An arginine stands out at one end of this binding site, on a helix that also presents alanines and isoleucines beside a set of largely hydrophobic strands. The target is a YgiT-type zinc finger protein from the Rhizobium/Agrobacterium group, possibly a single domain of it, and the binder is a nanobody.

Target sequence: MDLTDKAESKCVVVDCGICGSPGAMESIETDNFTYGSGDDSVVLSVLVPVVSCSVCEEAYTGEAAEIIRDAAVRQHLASL

Starting nanobody: QVQLVESGGGLVRTGGSLRLSCAASGSDSSIILVKWYRQAPGLQREWIATIIIDGYTEYASSVEGRFTGSRENEETVYLYLNNLEPEDTAVYYCEVLILGTQRQYWGQGTQVTVSS

Co-folded model of the target and the binder:
Amino acid sequence: MDLTDKAESKCVVVDCGICGSPGAMESIETDNFTYGSGDDSVVLSVLVPVVSCSVCEEAYTGEAAEIIRDAAVRQHLASL
Amino acid sequence: QVQLVESGGGLVRTGGSLRLSCAASGSDSSIILVKWYRQAPGLQREWIATIIIDGYTEYASSVEGRFTGSRENEETVYLYLNNLEPEDTAVYYCEVLILGTQRQYWGQGTQVTVSS
């Protein structure tokens, strides 16, 4: 059973941090990122808040996402 | 306007258990990340646990194995305190990040007192 297919997305209107538009949307999304470099690199997967702006067509993450990514790295390192 | 309330503290004997609650209210709040802290009289505030939206948890070494965090729903996170010791006596606080607010919220704290 894939429980991620049943997760309900919540979306909140925010000001865009790039262009200032009041109609950007923040929602929880899966983010895959590479930790490390070269042959020792790994791809880690996290759920983070992402702001998407239809005016400037940018998408970005903030401090909450950095905290979550850092925790994922610590979890990865502890599992080695 | 978001309000954050910690609850569940109390007086318990050594070896006892408590369940602390961190609850956000207002504006259809959705907790993304909770950090639990505690502060004993005369000491600096100490980080003790982090609970993240995907279920990941981390603990300070002083509480690991005894404390367990879990997310009950979008607005409520619990911290289960087991095998309590007198040294766990403190006011416990939660600091939360809520979707769309881009800021931290703190509660008023809940007192935990562990007697010998």

Every structure and outcome here is a model's prediction, not a laboratory measurement. Numbering runs sequentially along each chain, without an antibody numbering scheme. Target residues are marked "target"; all others are the nanobody's. Each trial mutates the reference, the best design so far, and its mutations carry forward only if it becomes the new reference.

## Trial 1

L33 in CDR1 rests on target I67, and I52 in CDR2 on target I68. What does L33I/I52D do?

Result: The variant is predicted to bind worse, with no reliable placement on the target. Putting a charge against an isoleucine may be costly in this setting, but the two mutations cannot be separated.

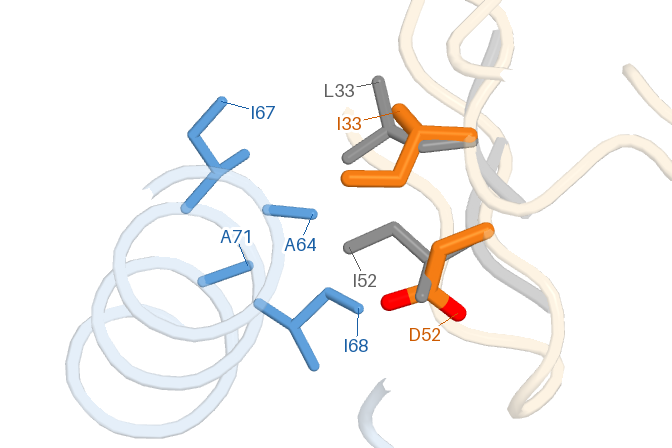
L33I/I52D laid onto the reference pose near target I67 and I68, with old side chains gray, new ones orange and target residues blue. The close-ups each come from a single predicted structure, whose polar contacts are dashed; the text goes by what most predictions agree on, which may be fewer bonds.

## Trial 2

D28 in CDR1 and G100 in CDR3 make backbone hydrogen bonds to target K10 and E26, respectively. How does D28T/G100E fare?

Result: Predicted binding is far worse, and the pose is uncertain. A glutamate at 100 could crowd the loop and repel target E26.

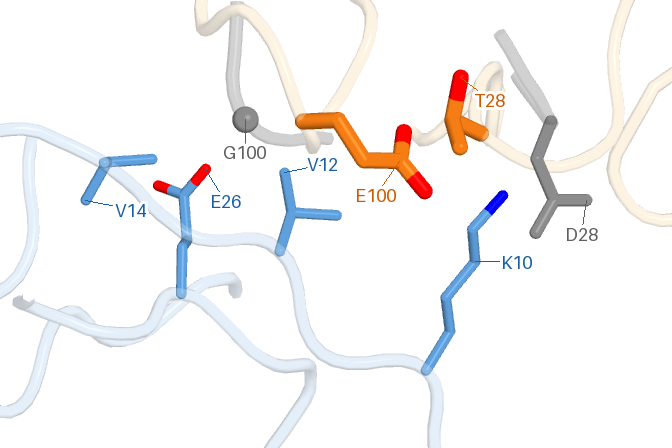
D28T/G100E laid onto the reference pose near target K10 and E26.

## Trial 3

I32 in CDR1 lies against target I28 and P49, while I53 in CDR2 also meets target I28. What follows from the aromatic pair I32W/I53F?

Result: This design is expected to bind far worse and finds no convincing pose. Two rings may be too bulky around the same target isoleucine.

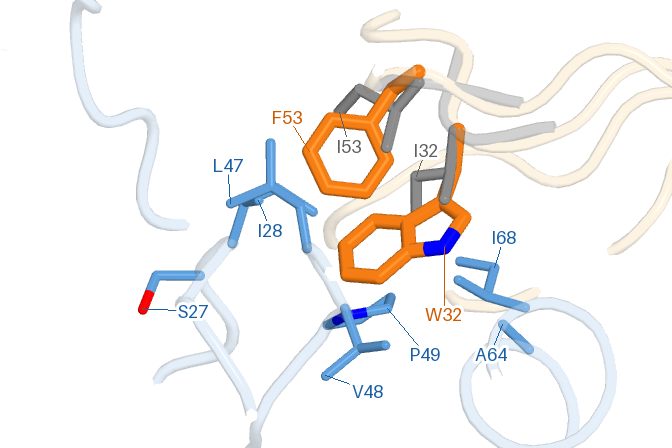
I32W/I53F laid onto the reference pose near target I28 and P49.

## Trial 4

In CDR1, S29 grazes target K10 and S30 leans on it. What is the effect of S29P/S30D?

Result: Predicted binding is about the same, so the reference stays. Both contacts persist, and the aspartate forms no salt bridge with the lysine, which may explain why its charge brings no evident gain.

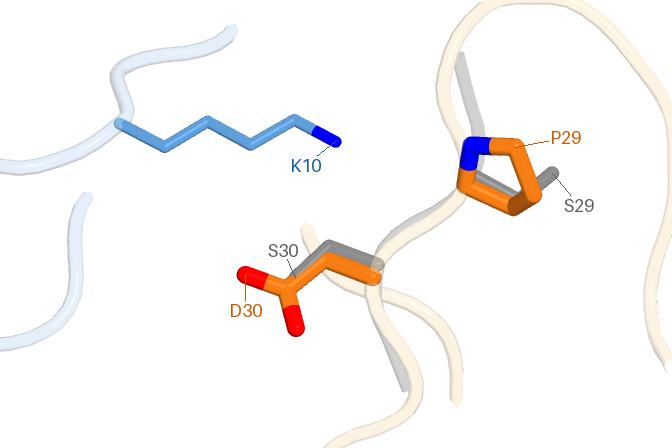
S29P/S30D beside target K10.

## Trial 5

I53 contacts target I28, while Q102 in CDR3 only brushes target V14, E26 and V51. How does I53N/Q102F compare?

Result: It is predicted to bind far worse, without a dependable pose. Asparagine is a plausible misfit for the hydrophobic contact at 53, though the phenylalanine may contribute.

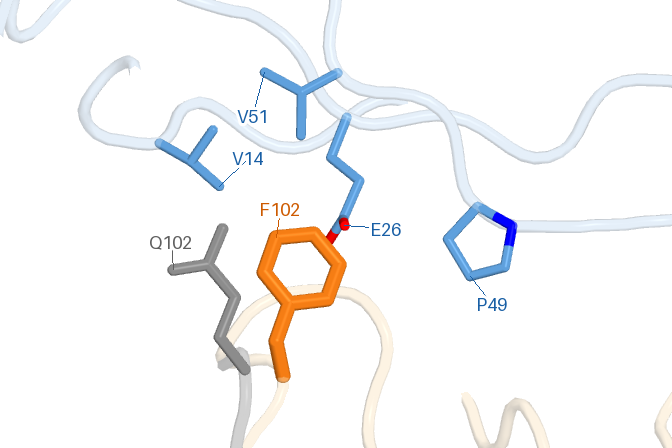
Q102F laid onto the reference pose near target V14, E26 and V51.

## Trial 6

D28 bonds to target K10, I52 touches target I68, and L99 in CDR3 nestles among target K10, V12, E26, S27 and I28. What happens with D28Y/I52Y/L99Y?

Result: The modelled binding is far worse, and placement is unreliable. L99 is closely surrounded, so a tyrosine may not fit there, but any of the three could be responsible.

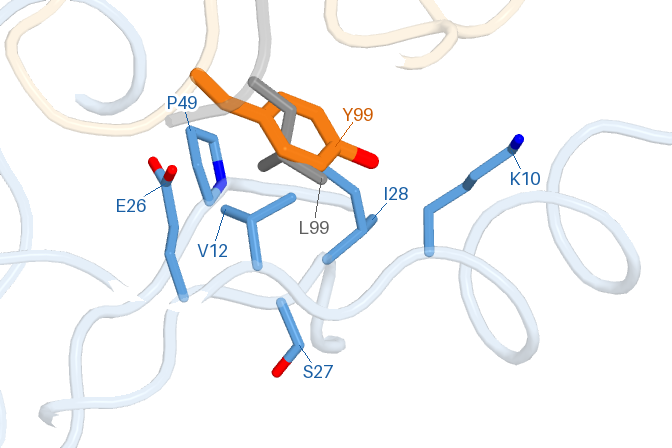
L99Y among target K10, V12, E26 and I28.

## Trial 7

S30 and L99 both contact target K10, with L99 also reaching the strands. What does S30W/L99Y do?

Result: This variant is also predicted to bind far worse and lacks a trustworthy pose. L99Y has now fared badly with different partners, which strengthens the suspicion of crowding without isolating it.

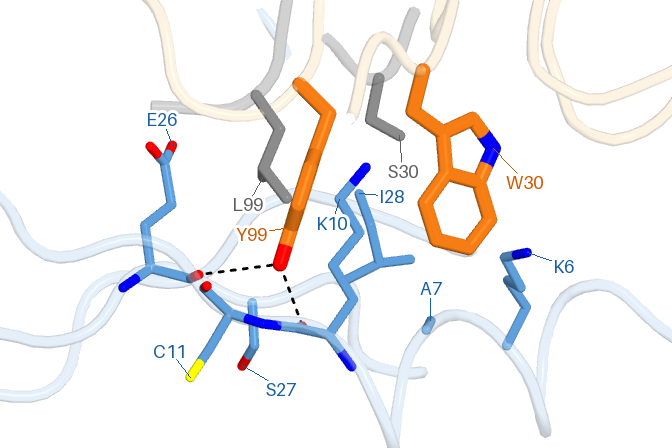
S30W/L99Y near target K10, E26 and I28.

## Trial 8

D28 and G100 use their backbones to bond with target K10 and E26. What comes of two small polar replacements, D28S/G100S?

Result: Binding is expected to be far worse, with no clear pose. Serine is small and uncharged, so repulsion alone cannot explain both trials at 100. The loop may need glycine's backbone freedom, although D28 changes both times too.

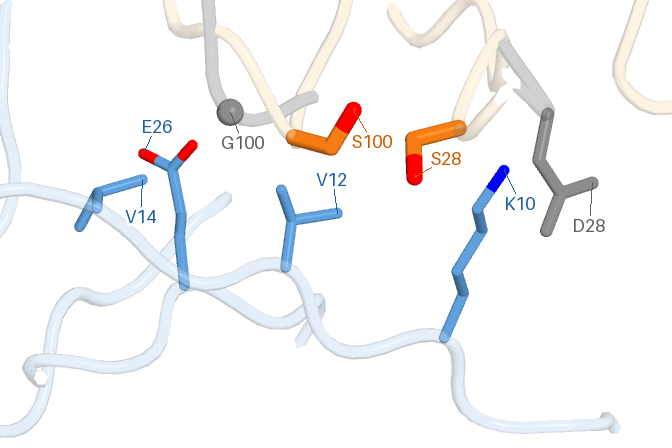
D28S/G100S laid onto the reference pose near target K10 and E26.

## Trial 9

L33 sits on target I67, D54 in CDR2 skims target L47, and L97 in CDR3 meets target A64. How does L33I/D54N/L97F fare?

Result: It is predicted to bind far better and becomes the reference. I33 spans target A64, I67 and I68, while F97 covers target E63, A64 and I67. N54 just grazes target T4, and I53 gains target A7.

Fuller coverage of the helix is the likely reason, since the small alanine leaves room for a ring. No single mutation can claim the gain, but L33I, also present in trial 1, is evidently acceptable in this company.

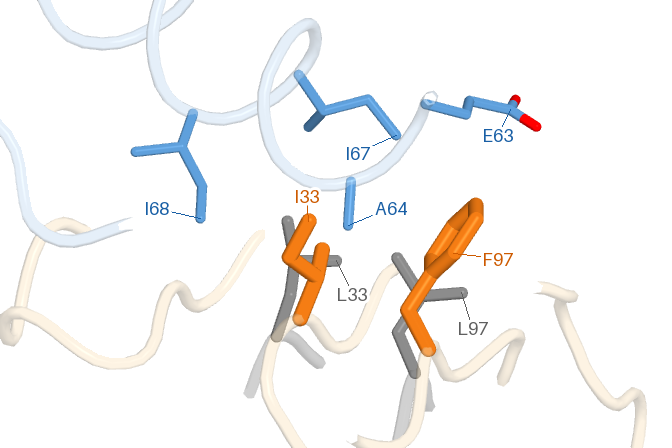
L33I/L97F against target E63, A64, I67 and I68.

## Trial 10

S29 lightly touches target K10, and Y56 in CDR2 lies on target A71 and Q75. What does S29W/Y56L change?

Result: Predicted binding is essentially unchanged, and the reference stands. W29 remains peripheral, while L56 keeps the tyrosine's contacts and adds target A72. E58 trades packing on target R74 for target A71, and framework E74 loses a salt bridge to target K10. Gains and losses may cancel.

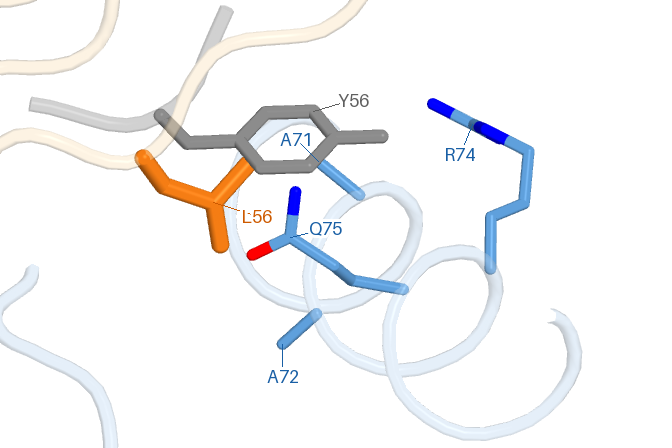
Y56L near target A71, A72 and Q75.

## Trial 11

D28 has its backbone bond to target K10, and I33 covers target A64, I67 and I68. What is the effect of D28T/I33Y?

Result: The prediction is for far worse binding. T28 only brushes the lysine, Y33 loses target I68, and F97 comes away from target E63 and I67. A ring at 33 probably disturbs its neighbor's fit on the helix.

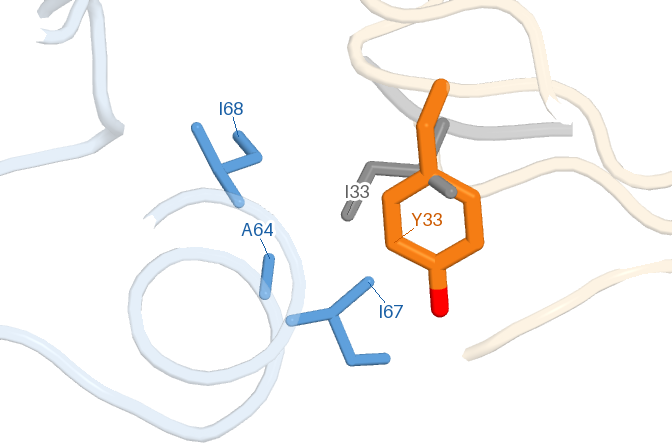
I33Y near target A64, I67 and I68.

## Trial 12

I33 lies on the helix at target A64, I67 and I68, I53 touches target A7, and E58 in CDR2 forms a salt bridge with target R74. How does I33F/I53N/E58D compare?

Result: It is predicted to bind far worse, and its pose is in doubt. Bulk at 33, polarity at 53 and a shorter reach toward the arginine are all possible causes.

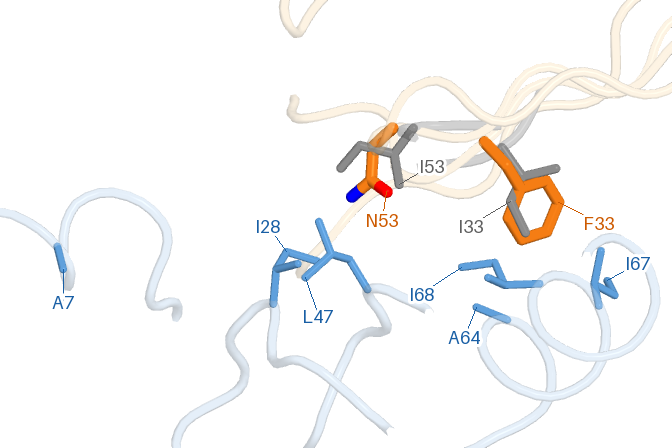
I33F/I53N near target A7, I28, I67 and I68.

## Trial 13

Y56 rests on target A71 and Q75, while Q102 skims target E26, V51 and Y60. What follows from Y56F/Q102Y?

Result: Modelled binding is worse. F56 keeps both contacts, Y102 hydrogen-bonds to the backbone of target D15, and S30 gains packing on target K10. These contacts do not explain the decline; an added hydrogen bond is no guarantee of improvement.

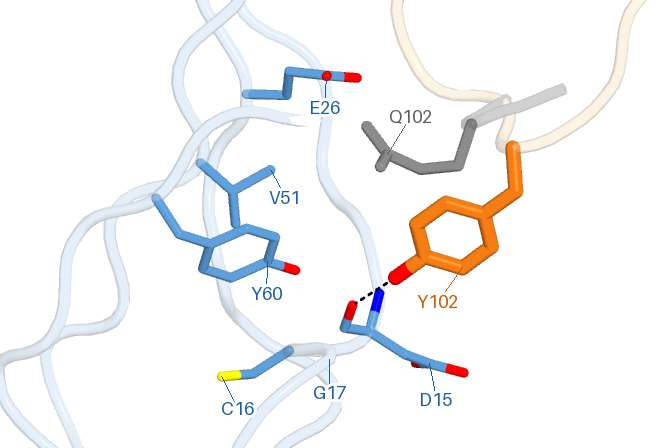
Q102Y near target D15, E26, V51 and Y60.

## Trial 14

E58 pairs with target R74, and the backbone of G100 bonds to target E26. What happens with E58W/G100W?

Result: The variant is expected to bind far worse and has no credible pose. Tryptophan cannot supply the salt bridge, and a third replacement of G100 again fits the idea that this loop needs glycine.

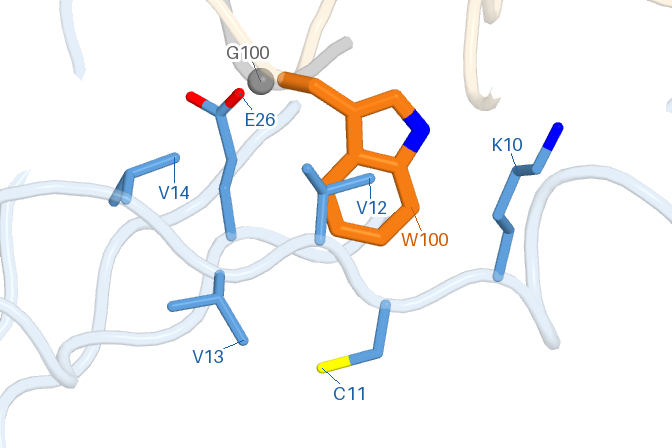
G100W laid onto the reference pose near target V12, V14 and E26.

## Trial 15

D28 hydrogen-bonds to target K10, and I33 touches target A64, I67 and I68. What does D28E/I33W do?

Result: Predicted binding is far worse. E28 merely grazes the lysine, and W33 retains only target I67. F97 again loses target E63 and I67, and I53 loses target A7. The resemblance to trial 11 suggests that rings at 33 wedge the surfaces apart, though both trials also alter D28.

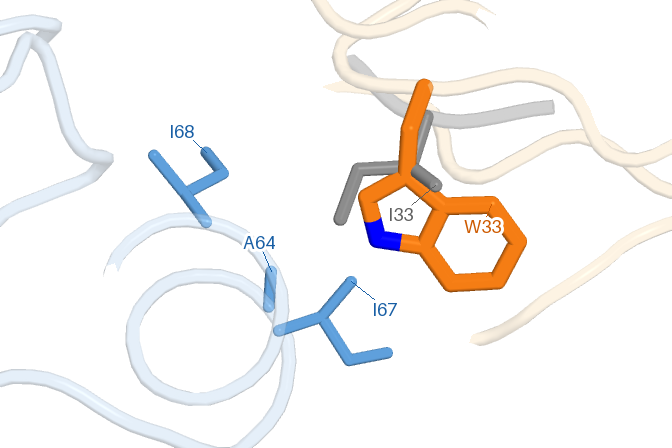
I33W near target A64, I67 and I68.

## Trial 16

I52 leans on target I68, while Q102 has only glancing contact with target E26, V51 and Y60. How does I52D/Q102N fare?

Result: It is predicted to bind better and becomes the reference. D52 still meets target I68, and N102 has no stable contact. I53 moves from target A7 to target L47, while N54 settles on target V46 and hydrogen-bonds to the backbone of target L47. E58 loses its packing on target R74.

CDR2 appears to seat better against the strand. I52D accompanied a decline in trial 1, so context may matter: the nearby residue 54 is now a neutral asparagine instead of another aspartate.

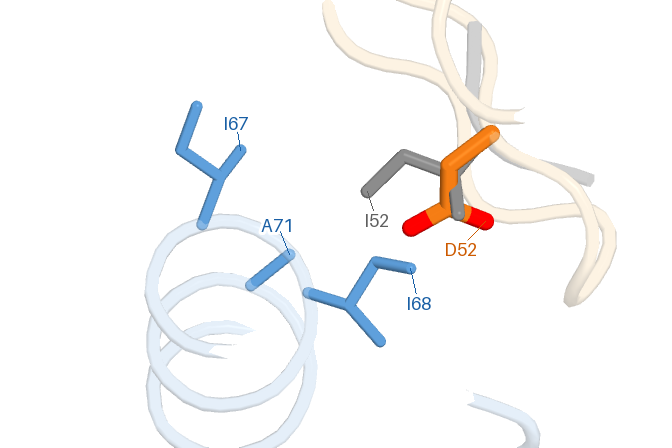
I52D near target I67, I68 and A71.

## Trial 17

D52 touches target I68, and F97 covers target E63, A64 and I67. What comes of D52Q/F97Y?

Result: This pair is predicted to bind far worse. Q52 keeps target I68 and D28 packs against target K10, but Y97 holds only target A64. I53 and N54 lose their grip on target V46 and L47, including the hydrogen bond. The longer glutamine may unseat CDR2, or the tyrosine hydroxyl may fit poorly by the helix.

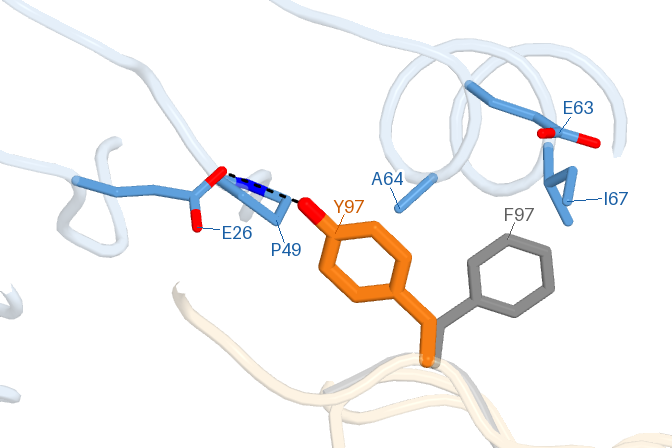
F97Y near target E63, A64 and I67.

## Trial 18

F97 lies across target E63, A64 and I67, while Q104 in CDR3 just reaches target E63. What is the effect of F97W/Q104F?

Result: Predicted binding is better, making this the reference. W97 keeps target E63 and A64, F104 takes over target I67, and L99 loses target S27. The two rings plausibly share the helix surface, with phenylalanine suiting the exposed isoleucine better than glutamine does.

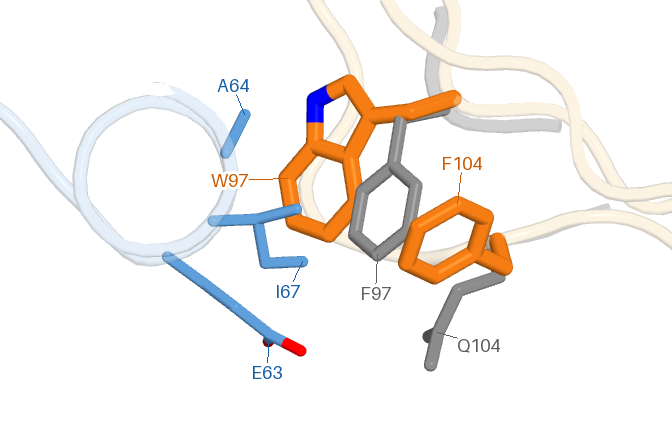
F97W/Q104F against target E63, A64 and I67.

## Trial 19

D28 now has no consistent target contact, and F104 rests on target I67. How does D28E/F104L compare?

Result: It is expected to bind worse. E28 makes a backbone hydrogen bond to target K10, but L104 has no lasting contact. Leucine probably cannot cover the isoleucine as the ring does.

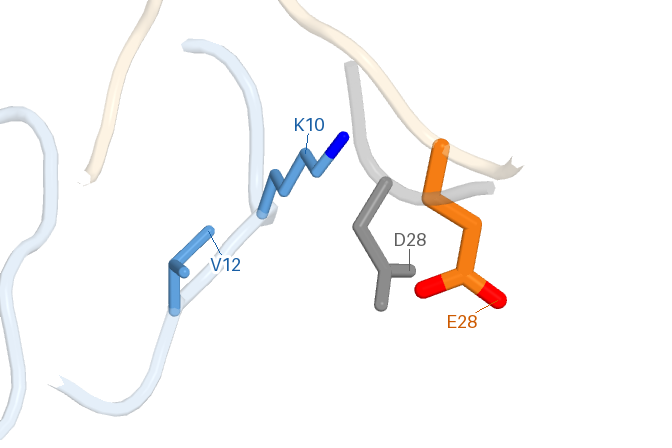
D28E near target K10 and V12.

## What this target wants

The best design overall comes from trial 18 and carries L33I/I52D/D54N/L97W/Q102N/Q104F. It is predicted to bind far better than the start, with a confidently modelled interface.

Final nanobody: QVQLVESGGGLVRTGGSLRLSCAASGSDSSIIIVKWYRQAPGLQREWIATIDINGYTEYASSVEGRFTGSRENEETVYLYLNNLEPEDTAVYYCEVWILGTNRFYWGQGTQVTVSS

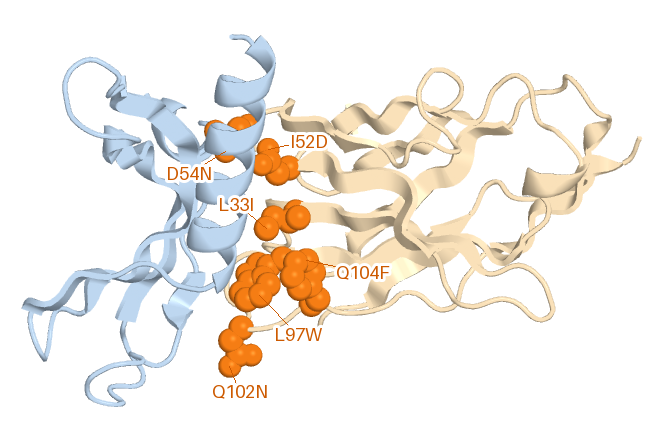
The final complex, with the target pale blue, the nanobody pale orange and side chains that differ from the start as orange spheres.

Because mutations always come in groups, preferences at single positions are inferences. On the helix, the predictions favor isoleucine at 33 against target A64, I67 and I68, with tryptophan at 97 and phenylalanine at 104 alongside. Tyrosine at 56 covers target A71 and Q75, though leucine seems tolerated.

On the strands, they favor aliphatic I32, I53 and L99 around target I28 and P49, with G100 bonding to target E26. Aspartate at 52 and asparagine at 54 accompany the hydrogen bond to the backbone of target L47. At the edges, E58 pairs with target R74 and framework E74 with target K10, while positions 29 and 102 make little contact.

The predictions argue against rings at 32, 33, 53 and 99, asparagine at 53, and replacing G100 or E58. They also disfavor the pairing of glutamine at 52 with tyrosine at 97, and shrinking F104 to leucine.